A methionine on an exposed strand marks the middle of this site on ribosomal protein L18 from a flowering plant (Magnoliopsida), with arginines and a hydrophobic strand edge nearby. The binder is an 85-residue miniprotein that meets it with its second and third helices. All structures and binding effects here are computed, not measured.

Target: MSSGAAPTTSLLLRLLVSCRRITAQVTNPKTAAIVAMASSSEQEFLPEYRARLNRIPRSHNFWDPKTASRVGEKLGFRLREIGVRGVEIDVEEELSRPLHYRRSIISLFDSVERSGVRVAGAENLR

Starting binder and first reference: MLSIEEMMELFKRALAGKITNPRYRRVFLASMKDFMDMFREFEEEFEEIKDELSPEEQKKLYEEFLKEFLEMFKSFIKFYKEIAQ

Predicted structure:
């Protein structure tokens, strides 16, 4: 019997993005199950940065390429631990995002790739 | 009646004890922390801004978040329940 618990198909990496949070999830599209996820956290910010968050209007993006890179590092590690070597993105979805997110999104995907997990489609965002 | 945070804690404890592969268990626990942080931080943000919202806006914002959050959490638990078999 093939492994019913391990991913055996192309897995989809998707981003959920808001002004305060970036979350990456990896799903098996056939089962809709999320095999790994990682999210940014205000608790991980330096104390002085967190104090400034309380003064900044919610229309501003509070996370940056460094935060996105940390999310990618967490996700990449988790994917490697469970034996995932590659994921895919929806290039059209990523290209449709506001352009000011582009540097951070690329930073996240680069961190996943530095962990040894290929992100198919990321080459089209450059 | 269990709160969302209490329900997540119960899933965490129940599944962590059943996931025998330490690599999967480690990923599960790390991911659970991110879920719990995400929910707590949403509730803190909601409390900060709710007085700027009408009752209808408050309900819509909270229900939209909760729907998306629970769908993501359920999809995550679905995989780790299989791992825990």
């Amino acid at each position: 019997m093939s492994s019913g618990a391990a991913p055996t198909t192309s897995l989809l990496l998707r981003l959920l993005v808001s002004c305060r949070r970036i979350t990456a999830q990896v799903t098996n599209p056939k089962t809709a199950a999320i095999v790994a996820m990682a999210s940014s956290s205000e608790q991980e910010f330096l104390p002085e940065y967190r104090a400034r968050l309380n003064r900044i209007p919610r229309s501003h993006n509070f996370w940056d390429p460094k935060t996105a890179s940390r999310v990618g590092e967490k996700l990449g590690f988790r994917l490697r631990e469970i034996g995932v070597r590659g994921v895919e993105i929806d290039v059209e979805e990523e290209l449709s995002r506001p352009l000011h997110y582009r540097r951070s999104i690329i930073s996240l995907f680069d961190s996943v790739e530095r962990s040894g997990v290929r992100v198919a489609g990321a080459e089209n965002l450059r | 009646m269990l709160s969302i945070e209490e329900m997540m804690e119960l899933f965490k404890r129940a599944l962590a004890g059943k996931i025998t592969n330490p690599r999967y268990r480690r990923v599960f626990l790390a991911s659970m922390k991110d879920f719990m942080d995400m929910f707590r931080e949403f509730e803190e943000e909601f409390e900060e801004i709710k007085d700027e919202l009408s009752p209808e806006e408050q309900k819509k914002l909270y229900e939209e978040f909760l729907k998306e959050f629970l769908e993501m959490f359920k999809s995550f638990i679905k995989f780790y329940k299989e791992i825990a078999q």

## Round 1: M38→I, F79→V

Binder M38, in helix 2, rests on target R21 and T23, and F79, in helix 3, on target V35. When you put both substitutions in, predicted affinity falls sharply. No reliable pose emerges; the shorter, branched side chains may leave gaps.

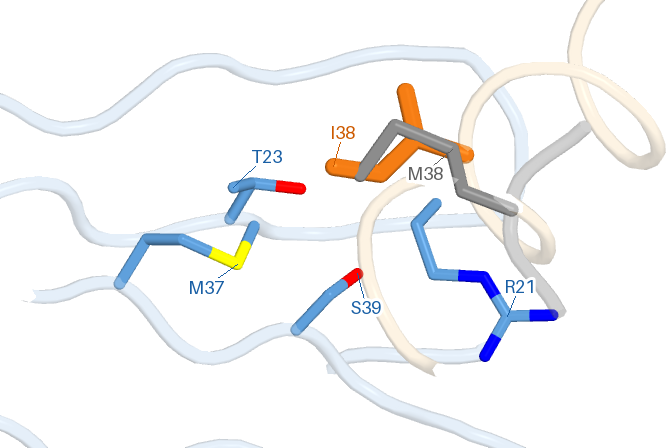
M38→I near target R21, T23 and M37, with the old side chain gray, the new one orange and target residues blue. Here and below, any dashes link polar atoms that lie close in one sampled model; the text counts only contacts that most of the models share.

## Round 2: Y24→H, F79→Y

Binder Y24, in helix 2, touches target I82, and F79 touches target V35. This variant is predicted to associate less readily than the reference. Both contacts survive, so the cause is unclear, though more polar rings may suit these aliphatic partners less well.

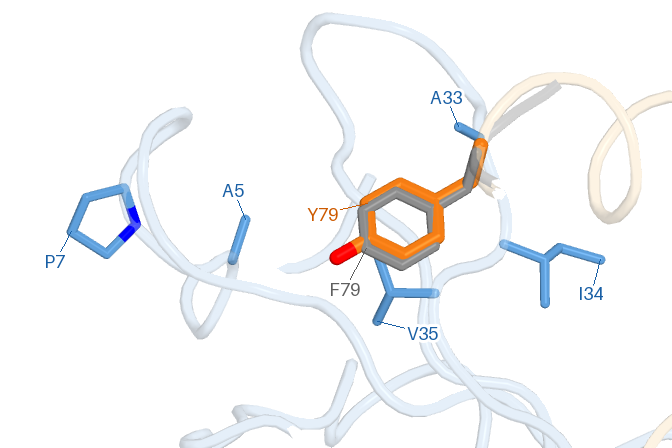
F79→Y near target A33, I34 and V35.

## Round 3: D37→E, E41→A, E45→K, E82→M

Binder E41 forms a salt bridge with target R21 and hydrogen-bonds to target S41 and the E42 backbone. E45 lies against target R20, D37 grazes the surface, and E82 has no steady partner. The prediction is a much worse binder. A41 loses those polar bonds, and K45, despite a hydrogen bond to target N54, is probably repelled by R20.

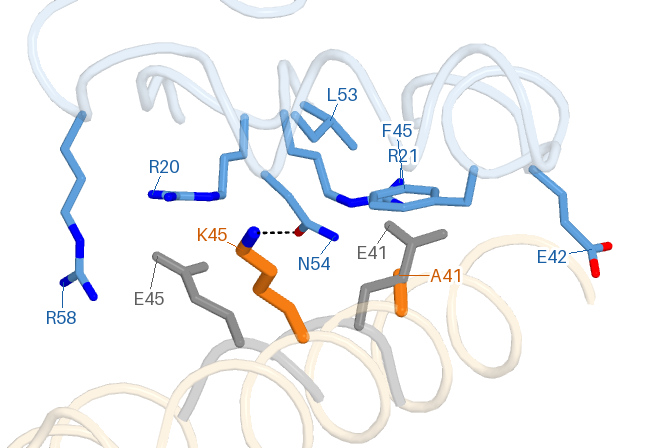
E41→A and E45→K near target R20, R21, E42 and N54.

## Round 4: Y24→T, E41→W

Binder Y24 covers target I82, while E41 pairs with target R21. With these substitutions in, modelled affinity drops steeply. The variant cannot be placed reliably. Threonine may cover too little, or tryptophan may crowd a polar patch.

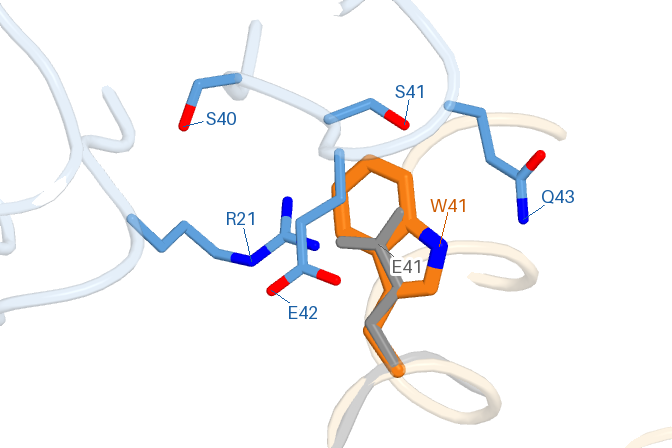
E41→W, overlaid on the reference pose, near target R21, S41 and E42.

## Round 5: F79→L, Y80→W, E82→M, I83→W

In helix 3, F79 touches target V35 and Y80 hydrogen-bonds to its backbone; binder E82 and I83 lack steady contacts. The variant is expected to associate far less readily. L79 keeps its contact and W83 reaches target I82, but Y80's bond disappears, as does binder K78's to the target T31 backbone. Extra hydrophobic bulk apparently cannot replace them.

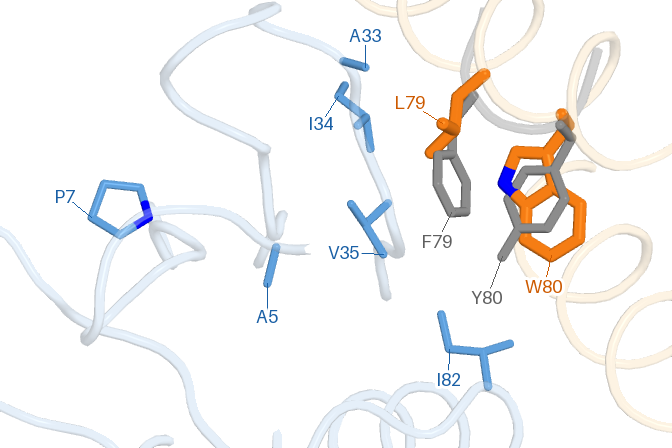
F79→L and Y80→W near target I34, V35 and I82.

## Round 6: A30→T, S75→I

Binder A30 grazes target R78, while S75 hydrogen-bonds to the backbone of target A32 and I34. By computation, this is probably a far weaker binder. T30 bonds to R78 and I75 lies against target A33 and I34, but the backbone bonds from binder positions 75 and 78 vanish. That loop seems to prefer a small polar neighbor.

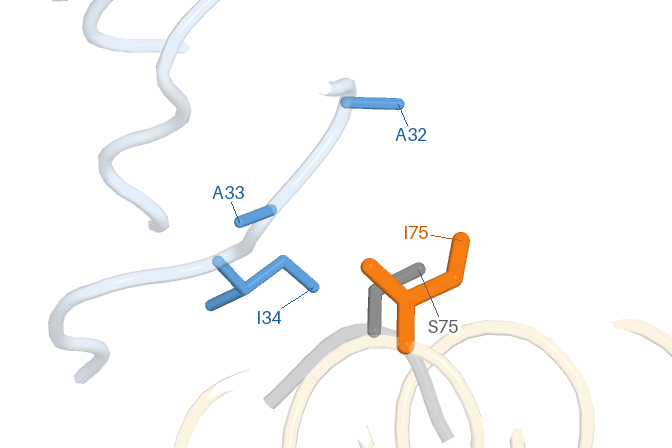
S75→I beside target A32, A33 and I34.

## Round 7: S31→I, D37→N, M38→I, F79→V

Binder S31 touches target M37, D37 skims target R21 and S41, M38 meets target R21 and T23, and F79 meets target V35. Put all four in and predicted affinity plunges. There is no dependable pose, but the pair shared with round 1 is a reasonable suspect.

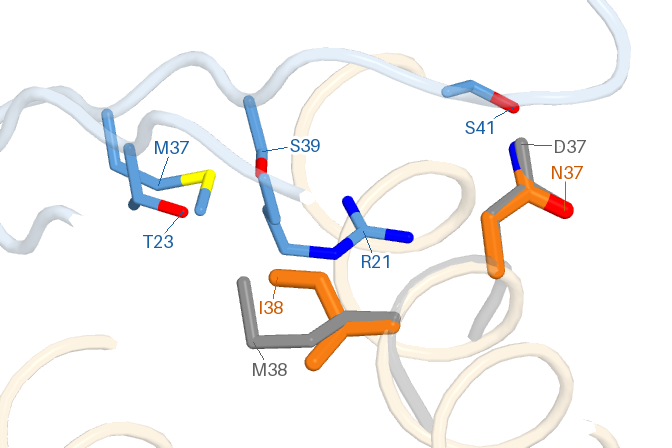
M38→I and D37→N, overlaid on the reference pose, near target R21, T23 and S41.

## Round 8: V27→F, D34→T, E48→A, Y80→L

Binder V27 nestles against target R78, E81 and I82. D34 forms salt bridges with target K74 and R78, E48 pairs with target R20, and Y80 bonds to the target V35 backbone. Modelled association is far poorer than the reference's. No clear pose results; removing two acids from this basic surface is plausibly costly.

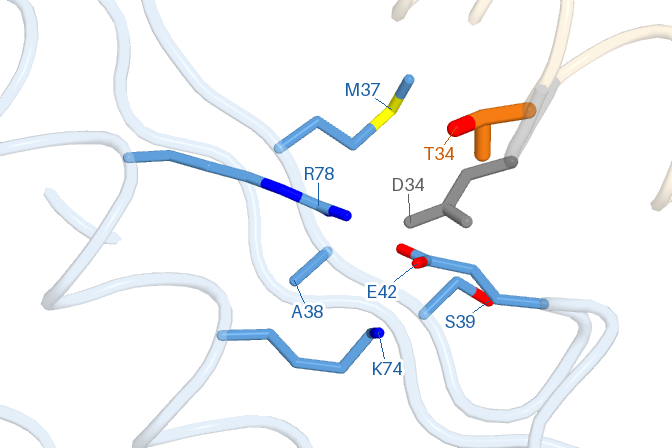
D34→T near target S39, K74 and R78.

## Round 9: R23→E, F35→G

Binder R23 pairs with target E81, and F35 leans on target M37. Expect a much worse binder. The pose is uncertain, but E23 would face a like charge, and glycine would remove packing and could loosen helix 2.

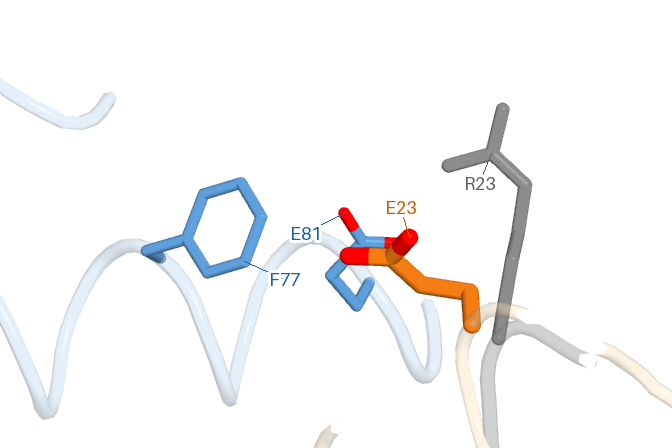
R23→E, overlaid on the reference pose, near target F77 and E81.

## Round 10: E45→Q, S75→V

Binder E45 touches target R20, and S75 bonds to the target backbone at A32 and I34. When you make both changes, predicted affinity falls. Q45 adds a hydrogen bond to target E42, but the backbone bonds of binder positions 75 and 78 go. As in round 6, a branched side chain may displace the loop.

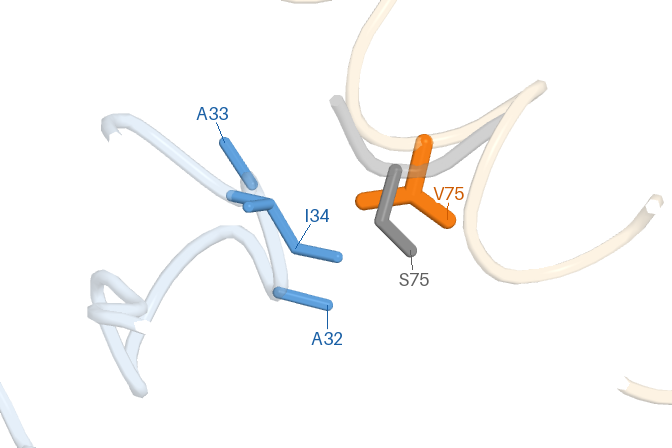
S75→V beside target A32, A33 and I34.

## Round 11: R23→W, Y80→I

Binder R23 bridges to target E81, and Y80 bonds to the target V35 backbone. The variant is computed to associate far less readily. No trustworthy pose is available, though neither new side chain could supply the old polar interaction.

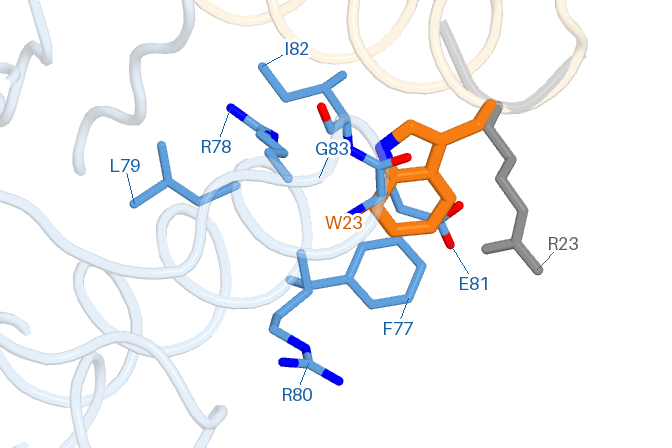
R23→W, overlaid on the reference pose, near target F77, E81 and I82.

## Round 12: S31→I, D37→N, E41→Q, I49→E

Binder S31 touches target M37, D37 skims target S41, and I49 rests on target R58. E41 pairs with target R21 but sits close to the target's acidic E42. The prediction is probably a better binder, and it becomes the reference.

I31 spreads across target A36, M37 and R78. N37 and Q41 settle against target S41, E49 forms salt bridges with target R20 and R58, and binder E45 takes over R21. Moving negative charge away from E42 and toward the arginines likely helps, though no substitution is isolated.

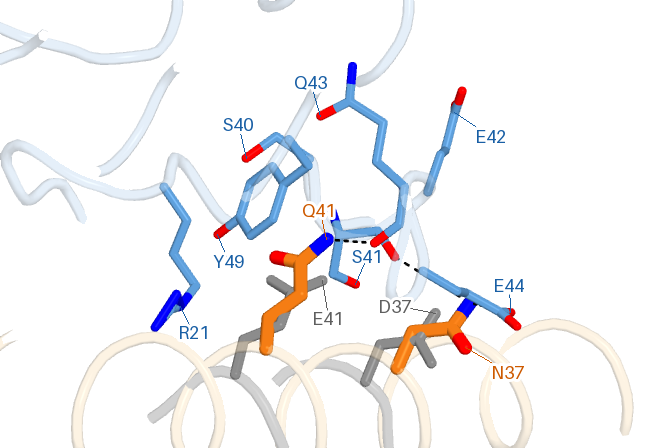
E41→Q and D37→N near target S41, E42 and Y49.

## Round 13: I31→Y, F79→W

Binder I31 now covers target A36, M37 and R78, while F79 still meets target V35. Install these larger rings and computed affinity drops heavily. The complex has no settled pose; either ring could be too bulky.

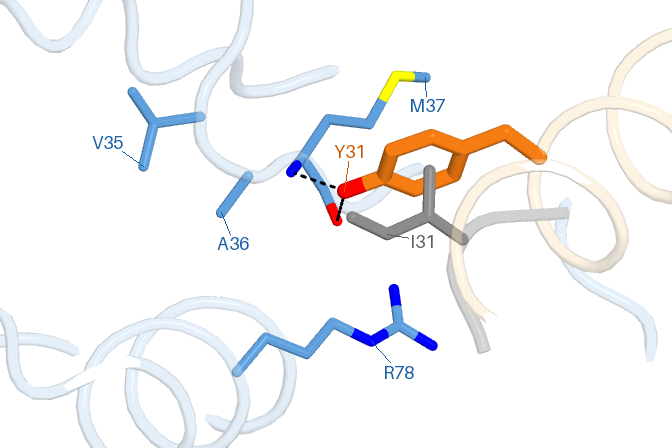
I31→Y near target A36, M37 and R78.

## Round 14: M38→I, E48→M

In this reference, binder M38 only brushes the target, while E48 touches target L53 and hydrogen-bonds to N54. The variant is predicted to associate more readily and becomes the reference.

I38 fits against target R21 and S39, M48 gives L53 a hydrophobic partner, and binder Y24 gains a bond to the target I82 backbone. M38→I also featured in rounds 1 and 7, which shifts suspicion there toward F79→V, although the surrounding sequence differs.

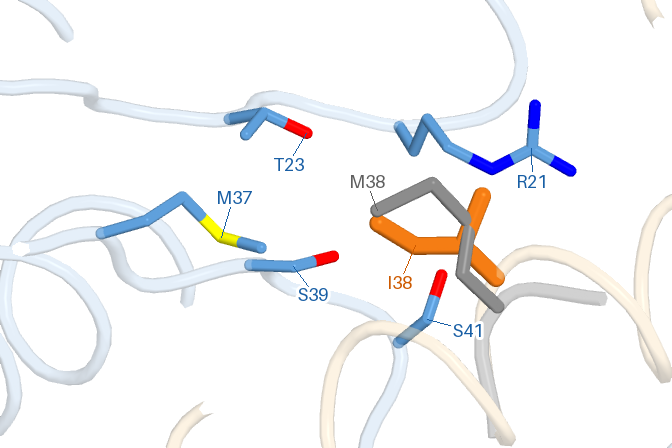
M38→I near target R21, T23 and S39.

## Round 15: E45→K, K78→E

Binder E45 pairs with target R21 and hydrogen-bonds to target Y49; K78 bonds to the target T31 backbone. This is predicted to be a far worse binder. K45 loses those bonds and faces target R20, while E78 has no steady contact. The likely repulsion echoes round 3, but either reversal could contribute.

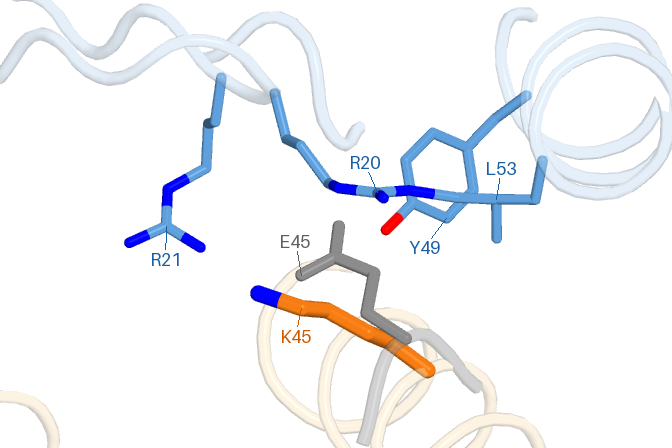
E45→K near target R20, R21 and Y49.

## Round 16: R26→Y, I31→K, D34→E, I38→V

Binder R26 pairs with target E81, and D34 with target K74 and R78. I31 covers target A36 and M37, and I38 meets target R21 and S39. With all four changed, predicted affinity falls a long way. No convincing pose remains; a lost salt bridge and a lysine on a hydrophobic patch are plausible causes.

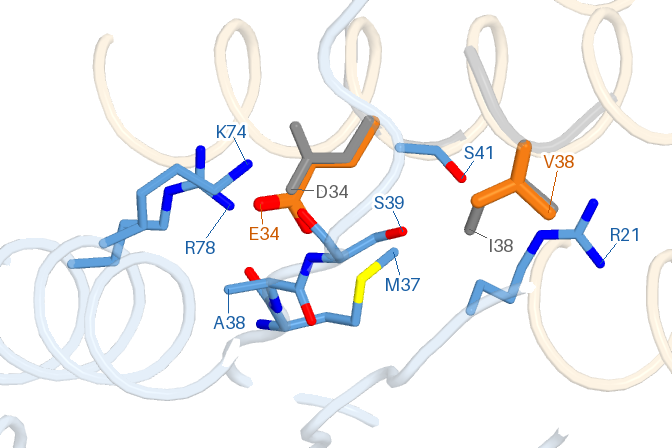
D34→E and I38→V, overlaid on the reference pose, near target R21, S39, K74 and R78.

## Round 17: Y24→H, A30→V

Binder Y24 touches target I82 and bonds to its backbone, while A30 grazes target R78. The variant is expected to associate less readily. H24 loses the hydrogen bond, V30 presses on R78, and binder D34 trades target K74 and S39 for the acidic E42. Valine may be nudging that network out of place.

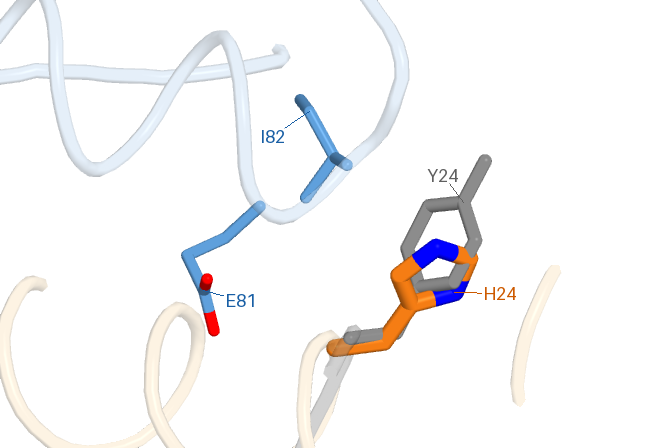
Y24→H near target E81 and I82.

## What the target wants

The best design comes from round 14 and is predicted to bind far better than the start. It carries S31→I, D37→N, M38→I, E41→Q, E48→M and I49→E.

Final binder: MLSIEEMMELFKRALAGKITNPRYRRVFLAIMKDFMNIFRQFEEEFEMEKDELSPEEQKKLYEEFLKEFLEMFKSFIKFYKEIAQ

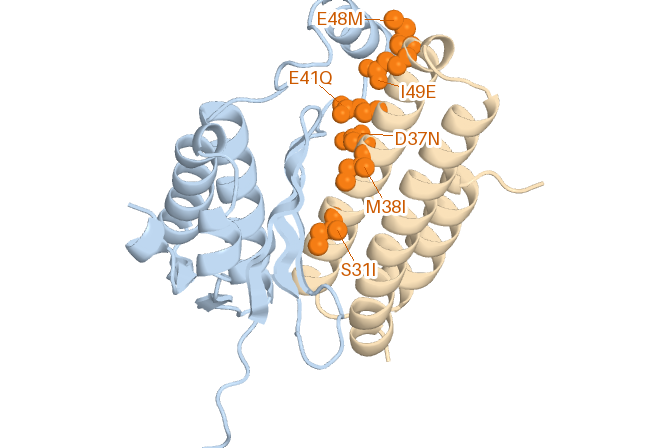
The final complex, with the target pale blue, the binder pale orange and side chains changed from the start as orange spheres.

The predictions favor a helix 2 that follows the target's charges: R23 and R26 by target E81, D34 at target K74 and R78, neutral amides at 37 and 41 near target E42, and glutamates at 45 and 49 facing target R20, R21 and R58. They also favor hydrophobic packing, with binder I31 and F35 on target M37, I38 against target R21, M48 on target L53, and Y24 and V27 on target I82. In helix 3, they favor keeping F79 on target V35, and S75, K78 and Y80 for hydrogen bonds to the target backbone.

Because substitutions always came in groups, the warnings are inferences. On the binder, the predictions argue against lysine at 45, branched hydrophobes at 75, and replacing Y24, D34, F79 or Y80.